The target is the 5-oxoprolinase subunit PxpB from Actinomycetota.

Target sequence: MGPLAALIETAAPAALRAEIVRRALPGVEDVVPGARTVLVRWRPGPAPELAWLTSWRPDEASAATGREVTIDVHYDGPDLDDVAASTGLDRDRVVALHVGAVYTVAFTGFAPGFGYLTGLPDVLHVPRRDSPRTRVPAGAVGLAGEFTGIYPRPSPGGWQLIGHTDQPLWDPSAHPPALLAPGDRVRFVPC

Starting minibinder sequence: MKIYYFDEDDLVAYSIYKNMQFLGLGDGFKSFEEFKKKIDENKEKFDKLKKKFKKVYKKIEDVWYSDDFDEEKYYKLYIKLFKLNKKIKKLLS

A model of the two together, with the target as the first chain:
């Protein structure tokens, strides 16, 4: 039986994801960006034609197809002071940098409902906690490496928690029920 | 541009690798290639844990998409997944 997925290393994961989706390659079921990768998964059968990747270059216009979402955040996270200290910034500057960026949503099948947001300023790329919390509450806003994100439901987790939102990330009465979808652009607003 | 092709076993291993990082169990592995190498050295024991991981993860998805979301059941399942990831980390370290 042939392969079922390809992990592609790239400097431009959002642009590559958009291009793969645009090409509508037969059999492709999922296109999952990471920090420097895109994972393409397809149903059993012939692998999609990926030879074009050798000559492909990102196009800035191809990145912006999702809707815009604003999320209100109380920047009261228990790790905010530690993030400020480890980055050499004060609290207000950490918040300003987090608020000042526009993020793009990525989903993985590894954490349903958890949106990994790309676009985090380099200075805020902090490591995960050495000792994960047993229970991170729903709505917690965190940082880990190149990502920011929001815990949609309680779980253990090692992200550095800088704030929380009261906005539900999953509302069964909404259509769609998820607040965030892959390709959406996200802004955080302090409240 | 590097492309790594995954069979089904590779895809599941990659899922465990990424989930381990989501759960805050650290960066005990520098790359997915290193993670896979450790799996190969411990294949039989890893395969047992992999099967348990797949079962728990499927239950988490079922709870997530259920009409009557049960937050405490969801959390307890994630604790099970956390414990499984700790065992996998210990096996492969």
């Amino acid at each position: 039986m042939g392969p079922l997925a390809a992990l592609i290393e790239t400097a431009a994961p959002a642009a590559l994801r958009a291009e793969i989706v645009r090409r509508a390659l037969p059999g492709v079921e999922d296109v999952v960006p990471g920090a420097r990768t895109v994972l393409v998964r397809w149903r059993p059968g012939p692998a999609p034609e990926l030879a074009w990747l050798t000559s492909w270059r990102p196009d800035e216009a191809s990145a912006a197809t999702g809707r815009e979402v604003t999320i209100d955040v109380h920047y009261d996270g228990p790790d905010l002071d530690d993030v400020a200290a480890s980055t050499g910034l004060d609290r207000d500057r950490v918040v300003a940098l987090h608020v000042g960026a526009v993020y793009t949503v990525a989903f993985t099948g590894f954490a349903p409902g958890f949106g990994y947001l790309t676009g985090l300023p380099d200075v805020l790329h902090v490591p995960r906690r050495d000792s994960p919390r047993t229970r991170v509450p729903a709505g917690a806003v965190g940082l880990a490496g190149e990502f920011t994100g929001i815990y949609p439901r309680p779980s253990p987790g090692g992200w550095q928690l800088i704030g929380h939102t009261d906005q539900p990330l999953w509302d069964p009465s909404a259509h769609p029920p998820a607040l965030l979808a892959p390709g959406d652009r996200v802004r955080f607003v302090p409240c | 541009m590097k492309i790594y092709y995954f069979d089904e076993d590779d895809l599941v291993a990659y899922s465990i690798y990424k989930n381990m990082q989501f759960l805050g169990l650290g960066d005990g592995f520098k790359s997915f290639e290193e993670f896979k190498k450790k799996i190969d050295e411990n294949k039989e024991k890893f395969d047992k844990l992999k099967k348990k991981f797949k079962k728990v993860y499927k239950k988490i998805e079922d709870v997530w998409y259920s009409d009557d979301f049960d937050e405490e059941k969801y959390y307890k399942l994630y604790i099970k997944l956390f414990k499984l990831n700790k065992k996998i980390k210990k096996l492969l370290s």

All structures and effects on binding described here are computed predictions, not laboratory measurements.

## Round 1: F69Y

The swap F69Y, in the binder loop between helices 2 and 3, leaves the modelled interaction about the same. Both rings rest against target R153, and the added hydroxyl finds no partner on the target. The starting design remains the parent sequence, on which the next swap is made.

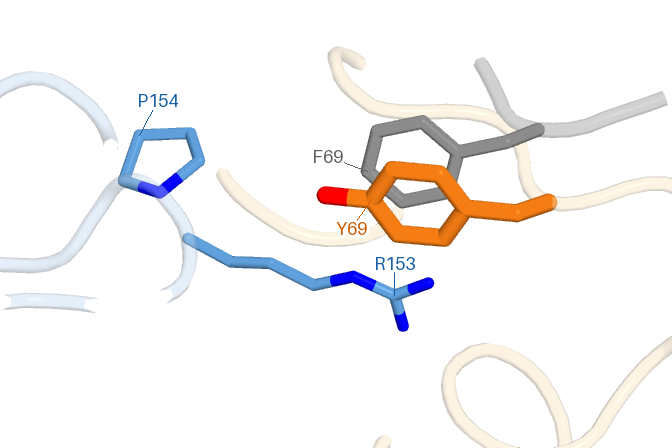
Binder F69Y beside target R153 and P154, with the old side chain in gray, the new one in orange and target residues in blue. The close-ups each come from a single predicted structure, whose polar contacts are dashed; the text counts only contacts that most of the models share.

## Round 2: F82A

With F82A in binder helix 3, the modelled interaction is essentially unchanged. Phenylalanine lies against target P132 and P156, whereas alanine makes no lasting contact. The salt bridge from binder E72 to target R135 also disappears, while binder Y75 reaches target P156, which may partly compensate. The swap is not kept.

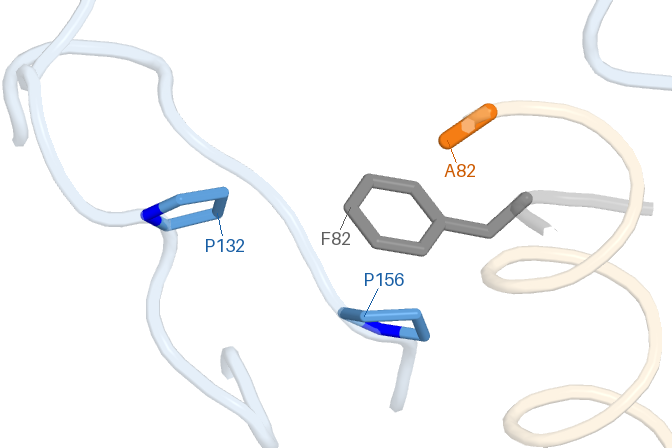
Binder F82A with target P132 and P156.

## Round 3: I79A

Trimming another helix 3 side chain with I79A makes little difference to the modelled interaction. Isoleucine's contact with target P156 is lost and nothing replaces it, so that contact appears dispensable here. The parent sequence stays the same.

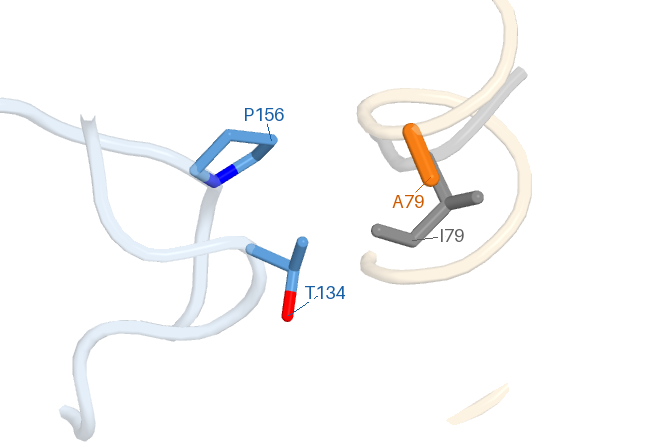
Binder I79A with target T134 and P156.

## Round 4: M1T+D7F+G24I+W64F

The modelled interaction gets weaker with M1T+D7F+G24I+W64F. In binder helix 2, F64 retains tryptophan's contacts with target P112, R153 and W170, but the smaller ring misses G113 and P152. At the binder's N terminus, T1 trades methionine's nonpolar contacts with target I8 and L53 for a hydrogen bond to the L53 backbone.

In the binder's loops, F7 settles against target G2 and P3, while I24 finds no stable partner. Target R128 loses its hydrogen bond with the backbone of binder Q21 and meets binder L25. Reduced nonpolar burial at positions 1 and 64 is a plausible cost, but no swap is isolated. All four are dropped.

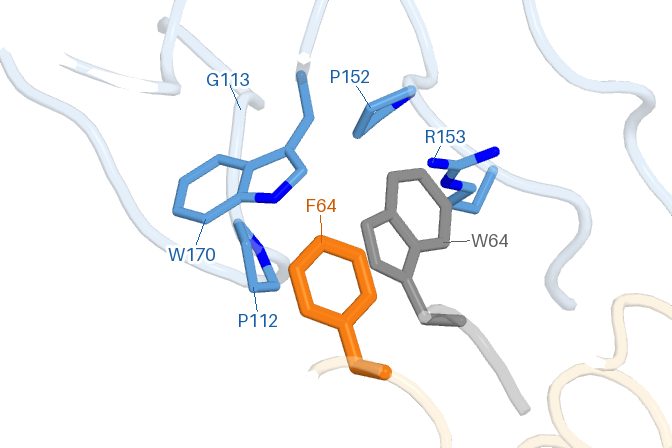
Binder W64F with target P112, G113, P152, R153 and W170.

## Round 5: Y78E

Y78E, in binder helix 3, makes the modelled interaction stronger. Tyrosine touches target S155 and P156, whereas glutamate touches only S155 and forms no salt bridge with the target. A flexible, charged side chain may suit the edge of this target loop better than a bulky ring, although the contacts alone do not explain the gain. Y78E enters the parent sequence.

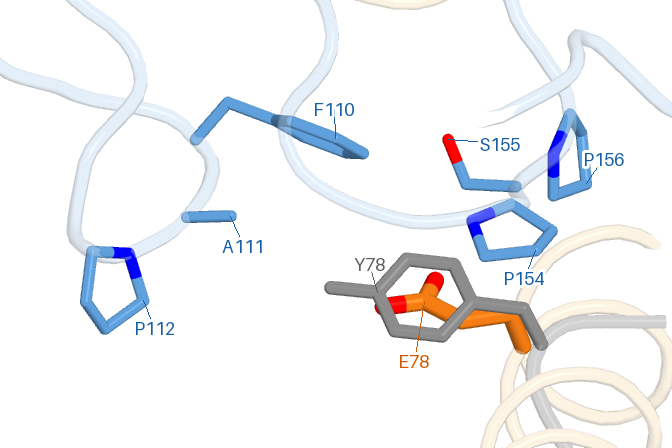
Binder Y78E with target F110 to P112 and P154 to P156.

## Round 6: E78D

Shortening the new side chain with E78D weakens the modelled interaction. Aspartate keeps the charge and touches both target S155 and P156. Elsewhere, binder F22 loses target Y116 and W159, and binder W64 loses target A111, although binder N19 and Y57 gain contact with target F110. Negative charge alone thus seems insufficient, and glutamate's length may let the surrounding interface seat better. E78 stays.

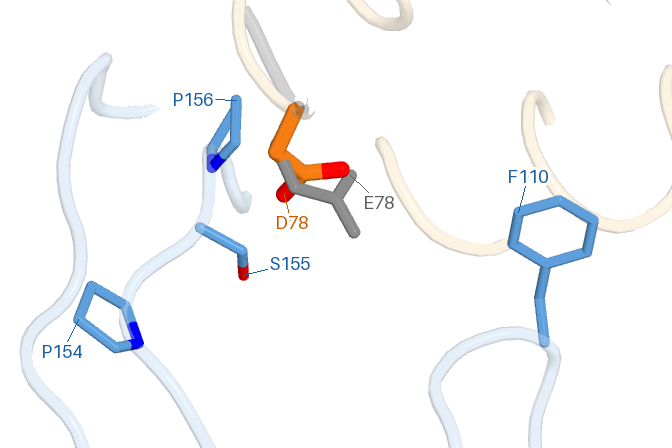
Binder E78D with target F110, P154, S155 and P156.

## Round 7: E71Q

After E71Q in binder helix 3, the modelled interaction is weaker. Glutamine preserves the contact with target P154 but lacks the charge for glutamate's salt bridge with target R135. Binder F22 also parts from target F110. Because the two side chains are similar in size, the lost charge pair is the likely cause. The parent sequence keeps E71.

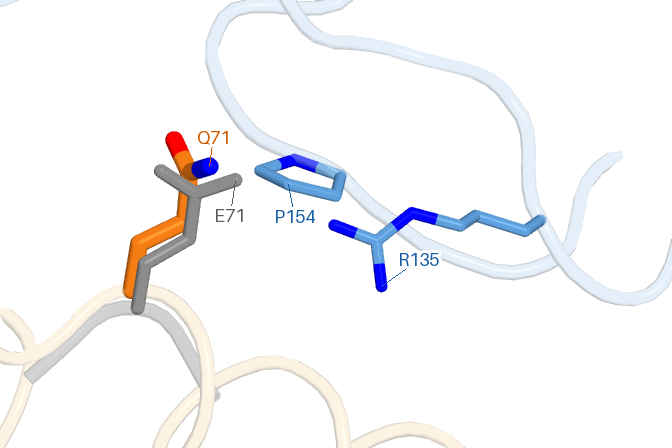
Binder E71Q with target R135 and P154.

## Round 8: F69H

The loop swap F69H yields a weaker modelled interaction. Histidine meets target P172 in place of R153. Binder F22 loses target F110 and W159, and binder W64 loses target A111, while binder E8 and K18 pick up target L4 and F110, respectively. The cost could stem from the more polar ring or from these wider shifts. The swap is discarded.

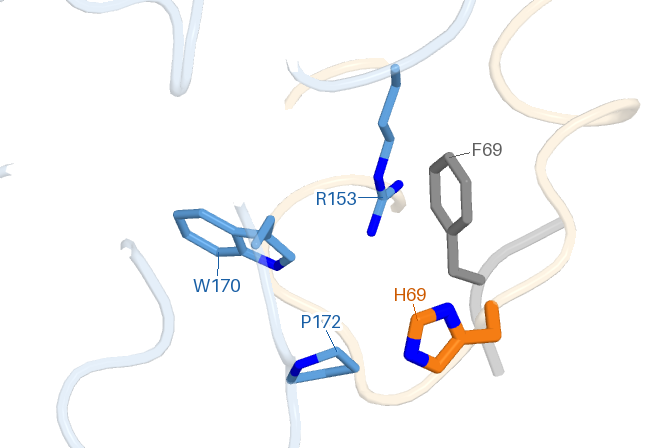
Binder F69H with target R153, W170 and P172.

## Round 9: E71L

With E71L, the modelled interaction gets much weaker. Like glutamine, leucine still touches target P154 but cannot form the salt bridge with R135. Binder W64 also loses its backbone hydrogen bond to target R153 and its contact with A111, and binder L11 separates from target A5. Both replacements point to a need for negative charge, and leucine may fare worse because it offers the arginine no polar group at all. E71 is retained.

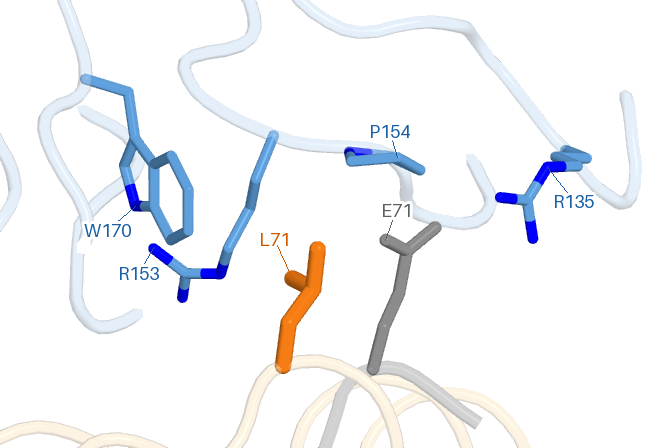
Binder E71L with target R135, R153, P154 and W170.

## Round 10: F82L

The modelled interaction holds steady under F82L. Leucine keeps target P156 but falls short of P132. Nearby, binder E78 gains target P156 and binder Y75 loses target P154. Together with the earlier alanine, this suggests that position 82 does not need an aromatic ring. The parent sequence is unchanged.

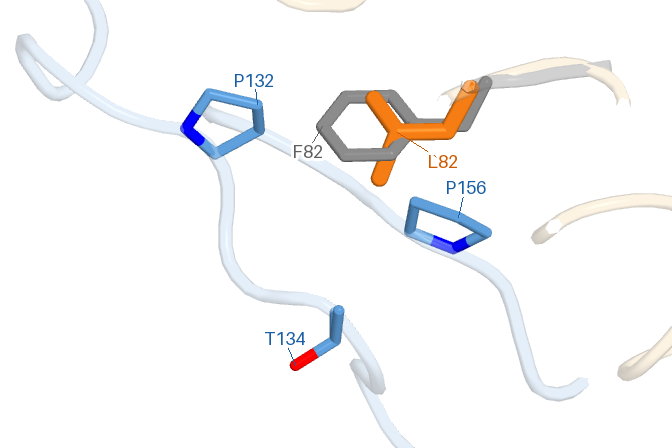
Binder F82L with target P132, T134 and P156.

## Round 11: F69A

F69A has no clear effect on the modelled interaction. Alanine gives up target R153 and touches target W170. Binder F22 loses target F110 and binder W64 loses target A111, as they do with F69H. These shared losses therefore seem insufficient to explain the histidine result, and a ring against R153 appears optional. The swap is not adopted.

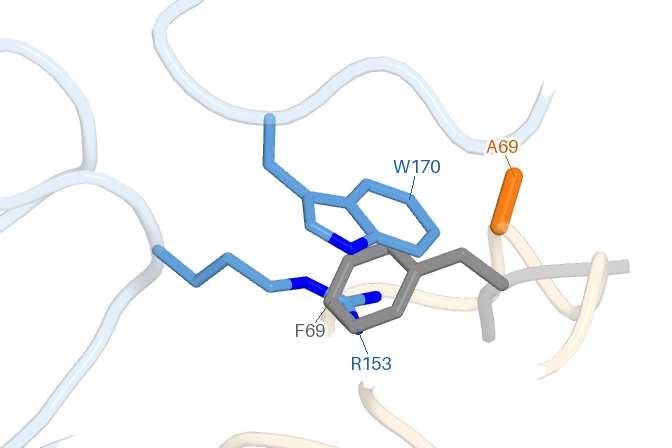
Binder F69A with target R153 and W170, the old binder superimposed on the new pose.

## Round 12: I3M+F6L+Q21M+G24L

Combining I3M+F6L+Q21M+G24L leaves the modelled interaction roughly level. In the binder's strand, M3 keeps target I8 and exchanges L53 for A6 and L50. Binder L6 loses the ring's contacts with target L7 and L39 but retains the backbone hydrogen bonds with L4 and A5.

In helix 1, binder M21 preserves the hydrogen bond to target R128, which uses the binder's backbone. Binder L24, in the following loop, leans on target R128 and R129, where glycine only grazes R128. Binder F32 gains target L7, and binder Y4 loses its hydrogen bond to target E9. Gains and losses may cancel, and the set is not carried forward.

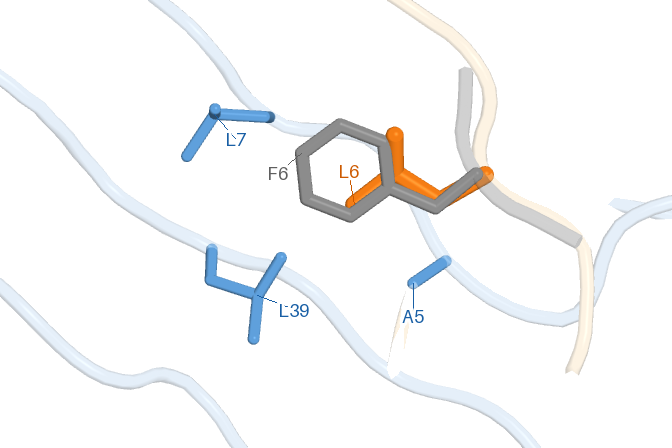
Binder F6L with target A5, L7 and L39.

## Round 13: L23A

L23A, in binder helix 1, weakens the modelled interaction. Leucine sits against target P156, while alanine only skims that loop. Its neighbor, binder F22, loses target F110, Y116 and W159, although binder Y14 and K18 gain F110. Leucine's bulk probably both covers the proline and helps hold residue 22 among the target's aromatic rings. L23 stays.

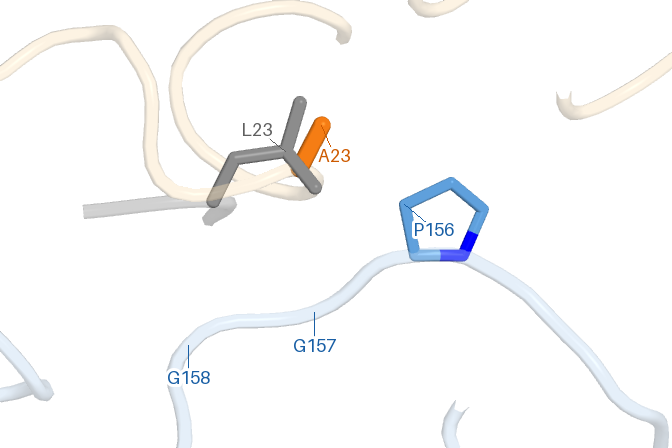
Binder L23A with target P156, G157 and G158.

## Round 14: I79L

The modelled interaction gets stronger with I79L in binder helix 3. In the current parent sequence isoleucine touches target T134, and leucine does the same, so the contacts do not explain the gain. Leucine's greater preference for helices may contribute, though alanine, also a good helix former, brings no gain in the starting design. I79L joins Y78E in the parent sequence.

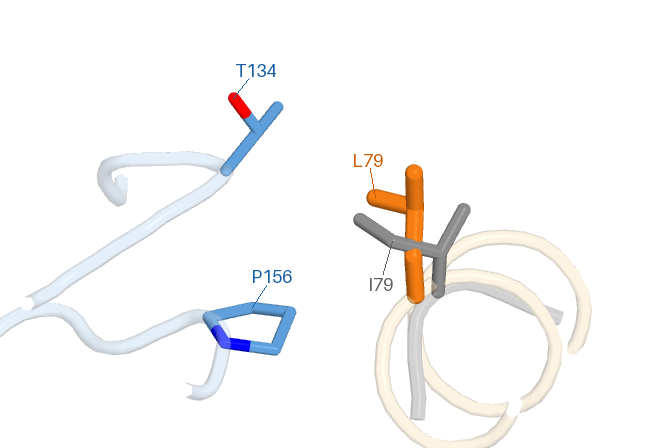
Binder I79L with target T134 and P156.

## Round 15: F6L+F22H+E61L+F69Y

F6L+F22H+E61L+F69Y produces a stronger modelled interaction. In binder helix 1, H22 stays against target F110, F114 and W159 and keeps its backbone hydrogen bond to R128. It loses target Y151, but its polar ring now forms a hydrogen bond with target Y116, which phenylalanine merely touches.

Binder L6 again gives up target L7 and L39 while keeping its backbone pairing, and binder F32 again gains L7. Binder Y69 rests on target R153 as phenylalanine does, and position 61 in helix 2 has no persistent target contact before or after. The new hydrogen bond is a plausible contributor, but F22H is never tested alone, so the gain belongs to the set. All four swaps are kept.

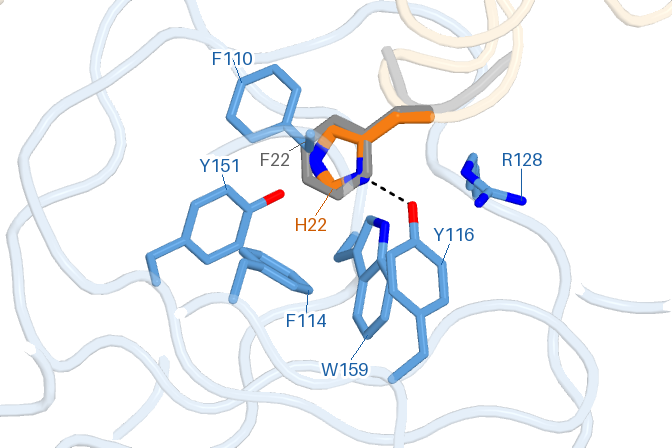
Binder F22H with target F110, F114, Y116, R128, Y151 and W159.

## The resulting design and the target's preferences

The best design carries F6L+F22H+E61L+F69Y+Y78E+I79L. Its modelled interaction is much stronger than that of the starting design, and its interface is predicted with confidence.

Final sequence: MKIYYLDEDDLVAYSIYKNMQHLGLGDGFKSFEEFKKKIDENKEKFDKLKKKFKKVYKKILDVWYSDDYDEEKYYKLELKLFKLNKKIKKLLS

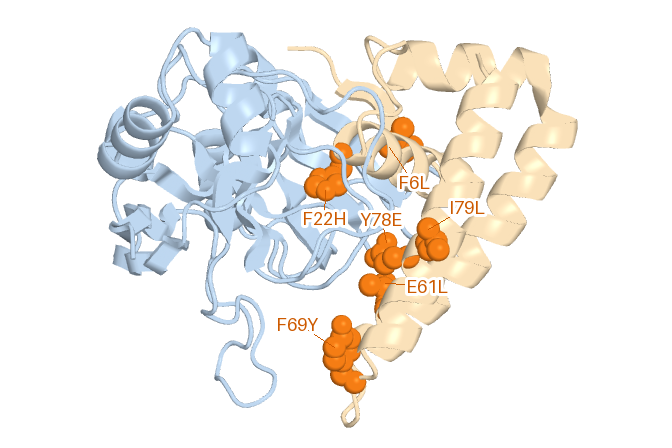
The final complex, with the target in pale blue, the binder in pale orange and side chains that differ from the start as orange spheres.

The predictions favor a binder whose residues 2, 4 and 6 pair through their backbone with the target segment from L4 to E9, with nonpolar M1 and I3 against target I8 and L53. In helix 1, they favor a ring at position 22 among target F110, F114 and W159, with histidine also bonding to Y116, and leucine's bulk at 23 against target P156. Binder W64 spans target P112, P152, R153 and W170, although its own contribution is not isolated. In helix 3, the preferred side chains are glutamate at 71 facing target R135, glutamate at 78 beside target S155 and leucine at 79 against target T134.

Binder position 82 tolerates leucine or alanine, and 69 tolerates tyrosine or alanine. The predictions disfavor histidine at 69, aspartate in place of E78, alanine at 23 and loss of the charge at 71, above all when leucine takes its place.